The surface this antibody Fv covers is mostly β-strand, with exposed aromatic and aliphatic side chains bordered by polar loops and a little helix. It belongs to the MATH domain of fnkC, a probable inactive serine/threonine kinase from Dictyostelium discoideum. Nothing here is measured in the lab: the structures and the effects of mutations are all computed.

Target sequence: NQAFSYSVPMMSKKSEPFISPIFMSCGRKWIIKIYPMGQPSSNYMSVFLEYRDEGEENVHFSLELISQLYPEQSIKYWVQYRFNSKSNSFGYPKFIGVSTLMDPDMGFLVNDTIILNVSI

Starting Fv: VH: EVQLVQSGAEVKKPGSSVKVSCKASGGRMILYAISWVRQAPGQGLEWMGVINLLQDETNYAQKFQGRVTITADESTSTAYMELSSLRSEDTAVYYCARRGLNRSSSASWGQGTLVTVSS VL: NFMLTQPHSVSESPGKTVTISCTRSSGDIRIGFVQWYQQRPGSAPTTVIYENNKRPSGVPDRFSGSIDSSSNSASLTISGLKTEDEADYYCQSYGSNWNYQVFGGGTKLTVL

Modelled complex:
């Protein structure tokens, strides 16, 4: 049960998704994809876990958006999914609304950066 | 420490609708999921549905699909459950329950709203 | 999707220990997390256990929860029974991705 933390620039000049390096968990290869403007494009940030290995893996994973200023306001989603080469991506197209993500009273965005934790 | 205050008891006729409110104190509503659960006289708890404002998603138990509508007004910290086409078997106490989307959060329950359906 | 089965009633004497079971019909009990609610007559339910074994603030430590994956069940254990513990108790768990909930049928605890 390993946790991975990613700092994601939000208002930088990136128009593309954040794509993590390949990481190992449960003996398998994974990446995380974060779309600050949604996939498909929307008023929501999208977050997906992608399986980068052969075979099939049925996992529980969590996606946690850290409130950097108010830790008690951090948001955690728990997901169970069966990944394989044909169904290699799963997550939340509507993880959080961009207006909420940017709300200074929520404390998610600090210095143009959000923090997302992944645990498998 | 969180209080959920529901609207008062209602008496309704078969075929009509009822809308029950649930006002939450404490915390930003966007950070919580609000469920509605009912309990017919002498019966157990029955889940009706949930609203998640963070994801703008609503899910209903299959039994109530098409008759129940759950909404929320973030500005007033109030959730609503509307049940249409009422029948006598819809007589029950209707509860709202709130669970945090943050870590280590237990559910808080409203006091319940008795809805009586009779002719 | 799945059912949660509880005994209809249990009884035990003050000062003793009672365990209320909650068996999940399909899917792994570990996936959905289990909550336990206490409901006294005429009152709204209150949470006594959440996320399998955690107690909300104000709930005495004589209430405990556990999971047994071999029997695909959860248990609420109440030690040092008091007459005030007489209530209905419900287990509840989530379906996949927390999009729906299931309640057990409830257990009436009598303290004799």
């Amino acid at each position: 049960n390993q946790a991975f933390s990613y700092s994601v620039p939000m208002m930088s000049k990136k128009s593309e998704p954040f794509i993590s390096p390949i990481f190992m968990s449960c003996g398998r290869k994974w990446i995380i994809k974060i779309y600050p403007m949604g996939q498909p494009s929307s008023n929501y940030m999208s977050v997906f876990l992608e399986y980068r290995d052969e075979g099939e893996e049925n996992v529980h994973f969590s996606l946690e958006l850290i409130s950097q200023l108010y830790p008690e306001q951090s948001i955690k989603y728990w997901v169970q999914y069966r990944f394989n080469s044909k169904s290699n991506s799963f997550g939340y197209p509507k993880f959080i609304g961009v207006s909420t993500l940017m709300d200074p009273d929520m404390g998610f965005l600090v210095n143009d950066t959000i923090i997302l934790n992944v645990s498998i | 420490e969180v209080q959920l205050v529901q609207s008062g008891a209602e008496v309704k006729k078969p075929g009509s609708s009822v809308k029950v409110s649930c006002k939450a104190s404490g915390g930003r509503m966007i950070l919580y999921a609000i469920s509605w659960v009912r309990q017919a006289p002498g019966q157990g708890l029955e889940w009706m549905g949930v609203i998640n404002l963070l994801q703008d998603e609503t899910n209903y138990a299959q039994k109530f699909q098409g008759r129940v509508t759950i909404t929320a007004d973030e500005s007033t910290s109030t959730a609503y459950m509307e049940l249409s086409s009422l029948r006598s078997e819809d007589t029950a106490v209707y509860y709202c329950a709130r669970r945090g989307l943050n870590r280590s959060s237990s559910a808080s329950w409203g006091q319940g709203t008795l809805v009586t359906v009779s002719s | 999707n799945f059912m949660l089965t509880q005994p209809h009633s249990v009884s035990e004497s003050p000062g003793k220990t009672v365990t209320i079971s909650c068996t999940r019909s399909s899917g792994d009990i570990r996936i959905g997390f289990v909550q336990w609610y206490q409901q006294r007559p005429g009152s709204a339910p209150t949470t006594v256990i959440y996320e399998n074994n955690k107690r909300p603030s104000g709930v005495p430590d004589r209430f405990s929860g556990s999971i047994d994956s071999s029997s695909n069940s959860a248990s609420l254990t109440i030690s040092g029974l008091k007459t005030e513990d007489e209530a209905d108790y419900y287990c509840q768990s989530y379906g996949s991705n927390w999009n729906y909930q299931v309640f057990g049928g409830g257990t009436k605890l009598t303290v004799l």

Numbering is sequential along each chain. Antibody residues are marked heavy or light, and unmarked residues are the target's. Each mutant is built on and compared with the reference, the best design so far.

Heavy L101E replaces a CDR-H3 leucine that rests on I75 and pairs its backbone with that of K76. Predicted binding is weaker. The mutant cannot be placed reliably, but a carboxylate probably makes a poor neighbour for the nonpolar I75.

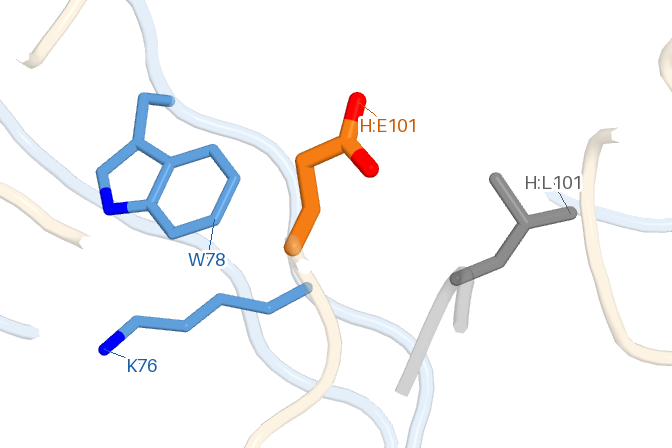
Heavy L101E near K76 and W78, with the old binder overlaid on the new pose (old side chain gray, new orange, target blue). Only one of the repeated predictions is pictured each time, with dashes for its possible hydrogen bonds; the description keeps to bonds found in a majority of the models.

Heavy S104D and light W98D change a serine with no lasting contact and a CDR-L3 tryptophan lying against W78. The modelled interface improves, and this becomes the reference. Heavy D104 finds no steady partner and light D98 only grazes W78, but light Y94 now meets that ring and light S96 pairs backbones with Q80. Losing the bulky tryptophan may let CDR-L3 settle, though neither mutation is tested alone.

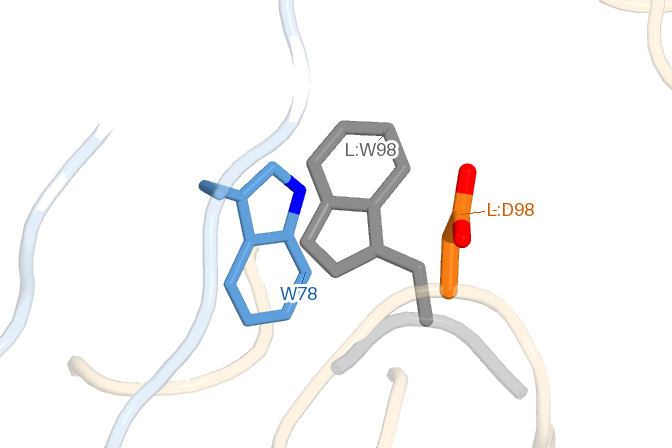
Light W98D beside W78.

Heavy R28D, heavy I30L and light N97I come together. The arginine forms a salt bridge with D103 and touches M106, the isoleucine contacts T100, and the asparagine meets V79. Predicted affinity decreases sharply, and no trustworthy pose emerges. Putting an acid opposite D103 is a plausible cause, but the other mutations may contribute.

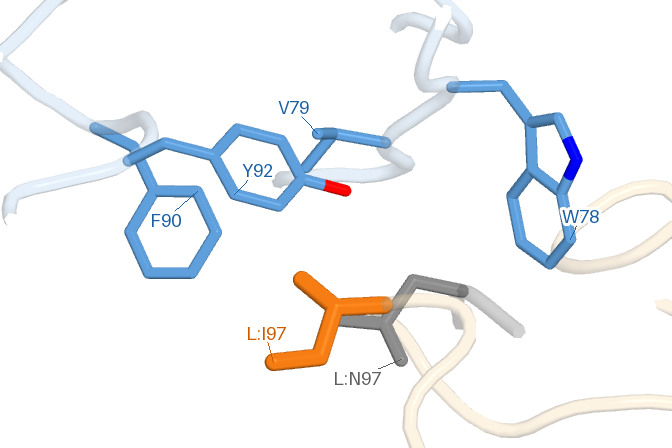
Light N97I among W78, V79, F90 and Y92.

Heavy L54H, light F33Y and light G95T alter a CDR-H2 leucine on I75 and I96, a phenylalanine on H60 and W78, and a glycine that skims W78. Predicted binding is essentially unchanged, so the reference stays. The histidine touches I75 and hydrogen-bonds to Y77 and, backbone to backbone, to G97. The tyrosine keeps the phenylalanine's partners, and the threonine holds no contact.

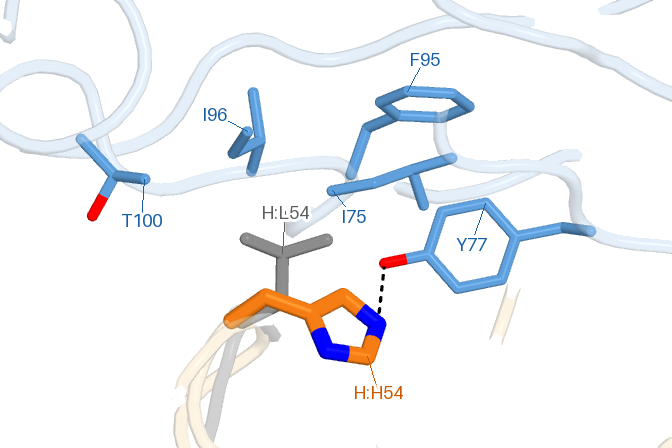
Heavy L54H with I75, Y77, F95, I96 and T100.

Heavy I30V, Q55W and D56Y replace an isoleucine on T100, a glutamine against Y77 and Y92, and an aspartate that hydrogen-bonds to Y44 and, through its backbone, to K94. By the model, this mutant is far less likely to bind. Its placement is uncertain, though two large rings might crowd an already aromatic patch.

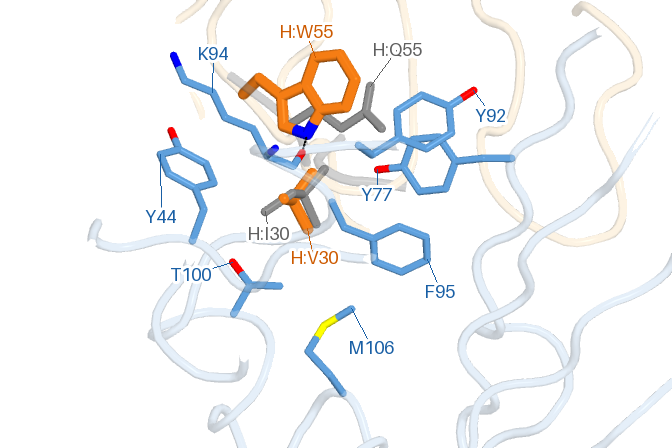
Heavy Q55W and I30V with Y44, Y77, Y92, K94 and T100.

Heavy L54A shortens the leucine on I75 and I96, heavy G100R replaces a glycine with no steady partner, and light S96N changes the serine paired with Q80. The modelled interface improves greatly, and all three are carried forward. Heavy A54 makes a backbone hydrogen bond with G97, heavy R100 reaches the backbone of E72, and light N96 preserves the Q80 pairing. The smaller alanine may ease the approach of CDR-H2, but the gain belongs to the set.

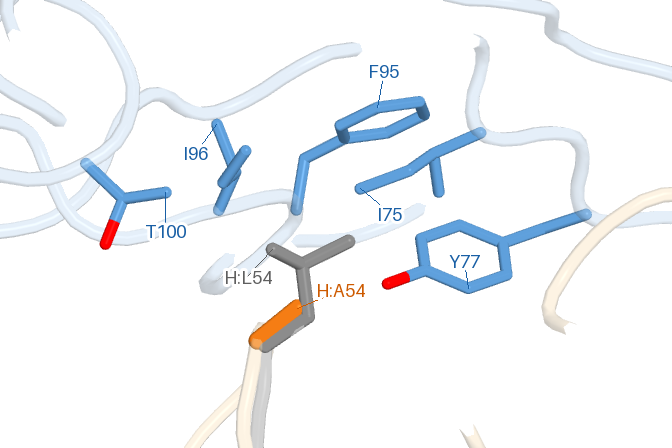
Heavy L54A with I75, Y77, F95, I96 and T100.

Heavy R100G removes just that arginine and its bond to E72. Predicted affinity hardly moves, and the reference keeps the arginine. The glycine makes no stable contact, while heavy N102 takes over the E72 bond. The preceding gain therefore probably comes from heavy A54, light N96 or both.

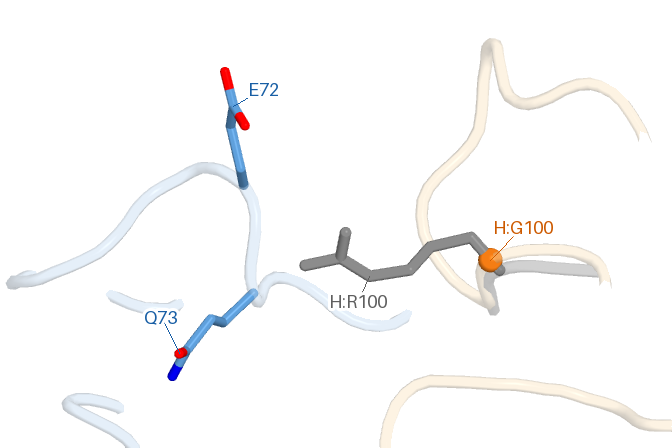
Heavy R100G near E72 and Q73.

Light Y94G and D98W change two residues that now both lean on W78. Predicted binding is much weaker. The tryptophan still reaches W78, but the glycine does not, and light N96 loses its backbone pairing with Q80. Moving the aromatic ring along CDR-L3 seems to disturb how the loop sits.

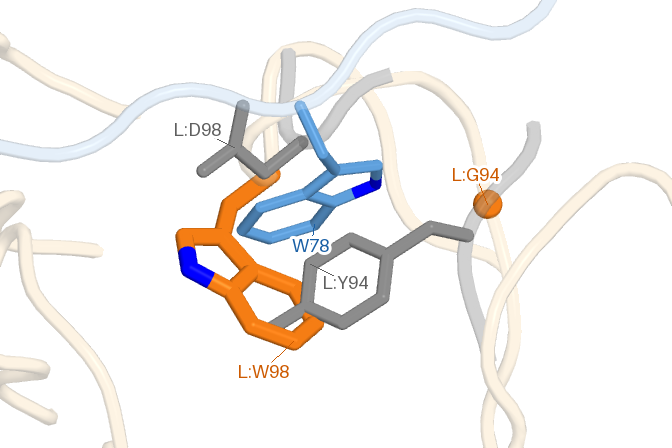
Light D98W and Y94G around W78.

Light D98R, on its own, reverses the charge of the aspartate against W78. The modelled interface deteriorates badly. The arginine also touches W78, yet the heavy chain loses its backbone bonds to G97 and K76, along with the salt bridge from heavy E57 to K94. Extra bulk or positive charge here may shift the whole Fv.

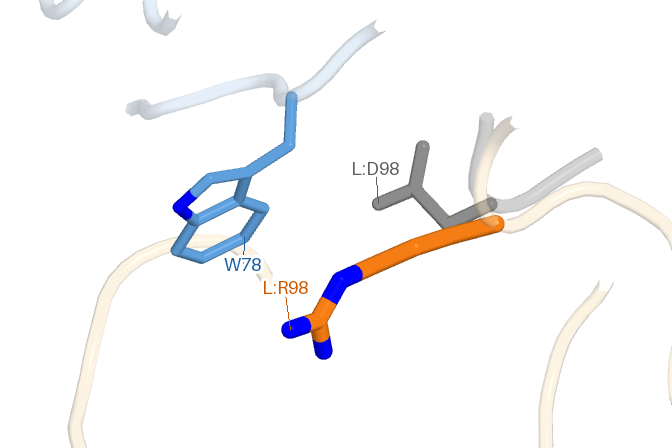
Light D98R beside W78.

Heavy R103F replaces an arginine lying against the similarly charged K76. The mutant is about as likely to bind, by the model, and is not kept. The ring contacts S62, K76 and W78, and the contacts do not explain why trading a like charge for packing brings no gain.

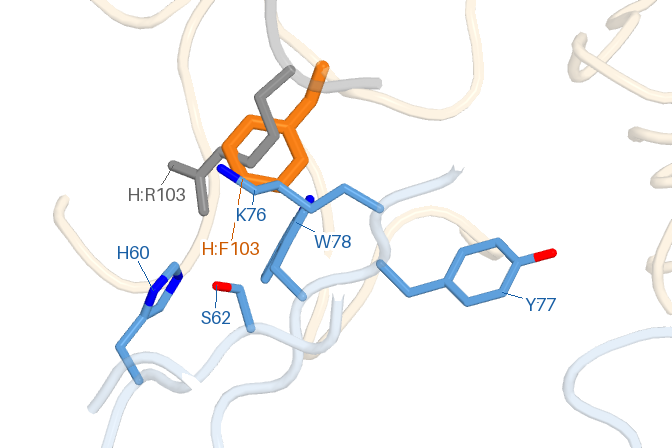
Heavy R103F with H60, S62, K76, Y77 and W78.

Light I31N changes a CDR-L1 isoleucine that touches Q80 and hydrogen-bonds to H60 through its backbone. The mutation is predicted to strengthen binding and joins the reference. The asparagine stays on Q80, while light N96 now packs against Q80 and adds a hydrogen bond to its backbone. The benefit may thus be indirect, through a better-seated CDR-L3.

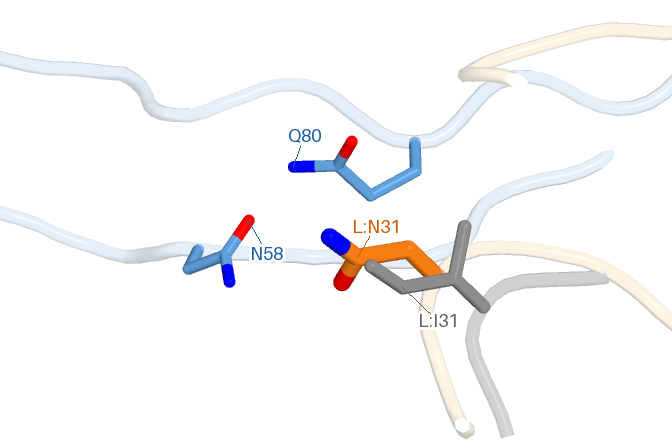
Light I31N near N58 and Q80.

Light G32F puts a ring where a glycine only brushes W78. Predicted affinity decreases. The phenylalanine reaches Q80, but light Y94 leaves W78 and light N96 loses its added hydrogen bond, suggesting that the ring displaces more useful contacts.

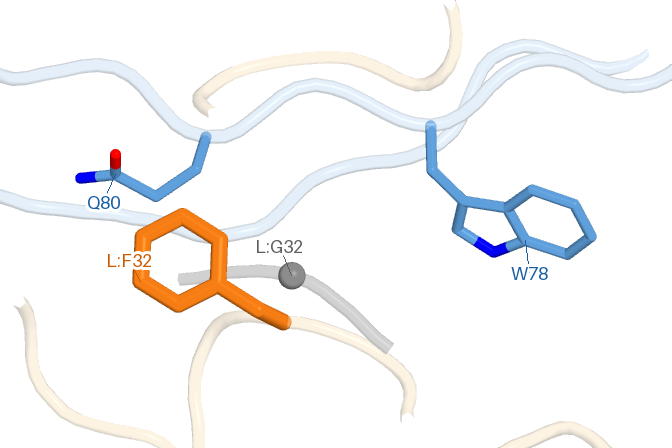
Light G32F with W78 and Q80.

Light F33S removes the ring covering H60 and W78. Predicted binding holds about level, and the reference stands. The serine has no persistent contact, but heavy R103 now meets W78 and light N31 hydrogen-bonds to H60, which may compensate.

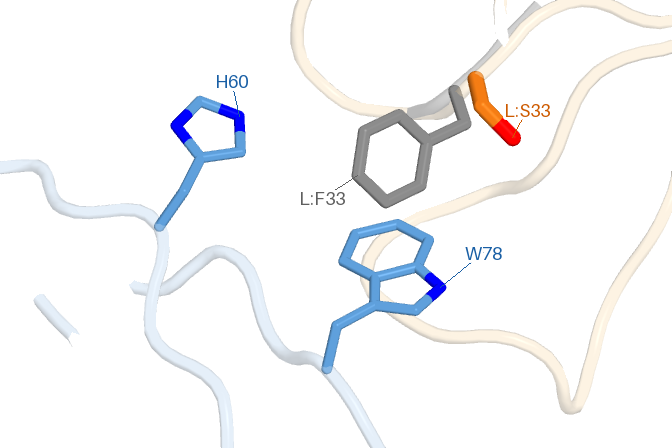
Light F33S beside H60 and W78.

Heavy A54L, heavy R100G and light N96D change residues hydrogen-bonded to G97, E72 and Q80, respectively. Together they are predicted to weaken binding severely. All those bonds go, and although the leucine packs against I75 and I96, heavy L101 leaves I75 and Y77. Since heavy R100G alone was neutral earlier, suspicion falls on the leucine, the aspartate or their combination.

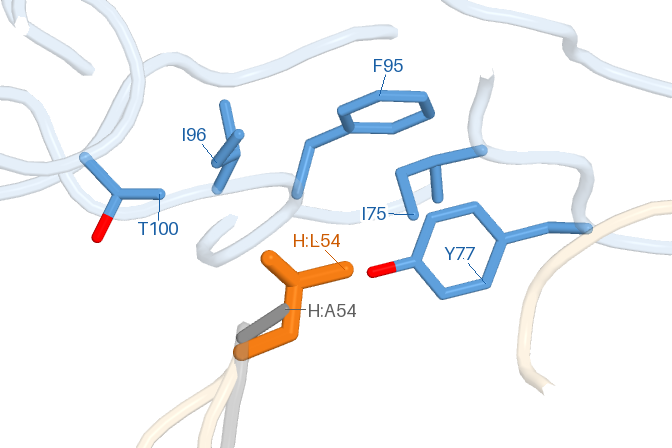
Heavy A54L with I75, Y77, F95, I96 and T100.

Light N31I and G32F replace the asparagine on Q80 and the glycine at the edge of W78. The modelled interface deteriorates. The isoleucine contacts H60 and Q80, and the phenylalanine W78 and Q80, but light N96 gives up its side-chain hold on Q80. This agrees with the single mutations at both positions: added nonpolar packing here seems to come at the expense of CDR-L3.

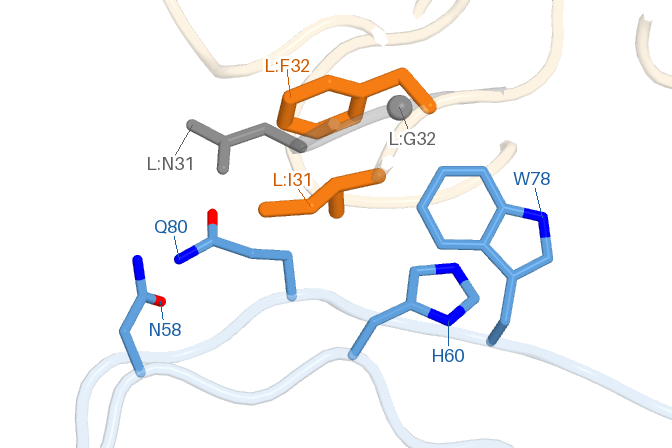
Light N31I and G32F with N58, H60, W78 and Q80.

Heavy A54L, light N31Y and light N96Q alter the alanine paired with G97 and both asparagines on Q80. Predicted affinity is about the same, leaving the reference in place. The tyrosine covers H60 and Q80, the glutamine touches F90 and retains the Q80 backbone pairing, and the leucine meets I75 and I96 while keeping the G97 bond. Leucine therefore appears tolerable when these backbone bonds survive.

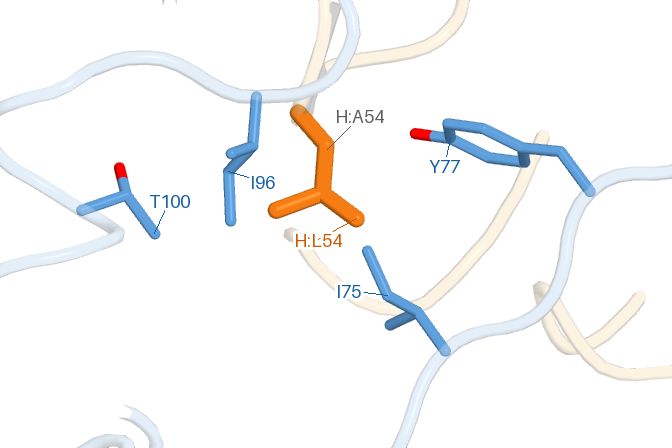
Heavy A54L with I75, Y77, I96 and T100.

The best design overall carries heavy L54A, G100R and S104D with light I31N, S96N and W98D, and its predicted binding is much stronger than that of the starting Fv.

Its sequence: VH: EVQLVQSGAEVKKPGSSVKVSCKASGGRMILYAISWVRQAPGQGLEWMGVINLAQDETNYAQKFQGRVTITADESTSTAYMELSSLRSEDTAVYYCARRRLNRDSSASWGQGTLVTVSS VL: NFMLTQPHSVSESPGKTVTISCTRSSGDIRNGFVQWYQQRPGSAPTTVIYENNKRPSGVPDRFSGSIDSSSNSASLTISGLKTEDEADYYCQSYGNNDNYQVFGGGTKLTVL

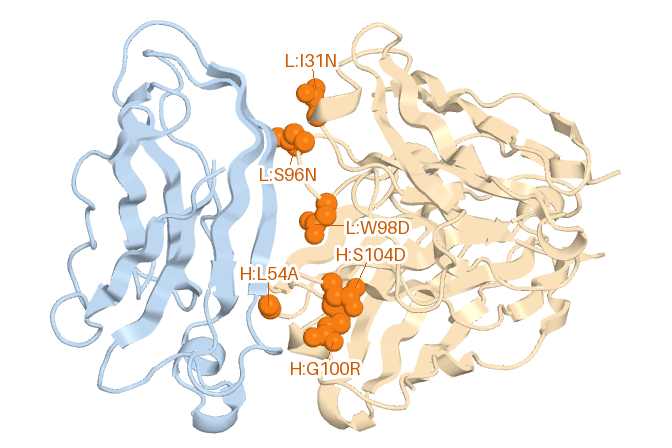
The final complex, with the target pale blue, the binder pale orange and side chains that differ from the start as orange spheres.

The predictions favor a binder that pairs backbones with this target: heavy 54 with G97, heavy 101 with K76, and light 96 with Q80. Alanine suits heavy 54, though larger residues pass in some combinations. Leucine is preferred to glutamate at heavy 101, and a neutral amide fits light 96. Around these anchors, heavy L31 covers I75 and M106, light Y94 lies on W78, and the polar heavy Q55, D56 and E57 engage the patch around Y44 and K94.

In the light chain, the predictions also favor asparagine over isoleucine at 31, glycine over phenylalanine at 32, and aspartate strongly over arginine at 98. Heavy 100, heavy 103 and light 33 tolerate the substitutions tried. On the less certain evidence of combined mutations, they argue against acids at heavy 28 or light 96, large aromatics at heavy 55, heavy 56 or light 98, and removing the ring at light 94.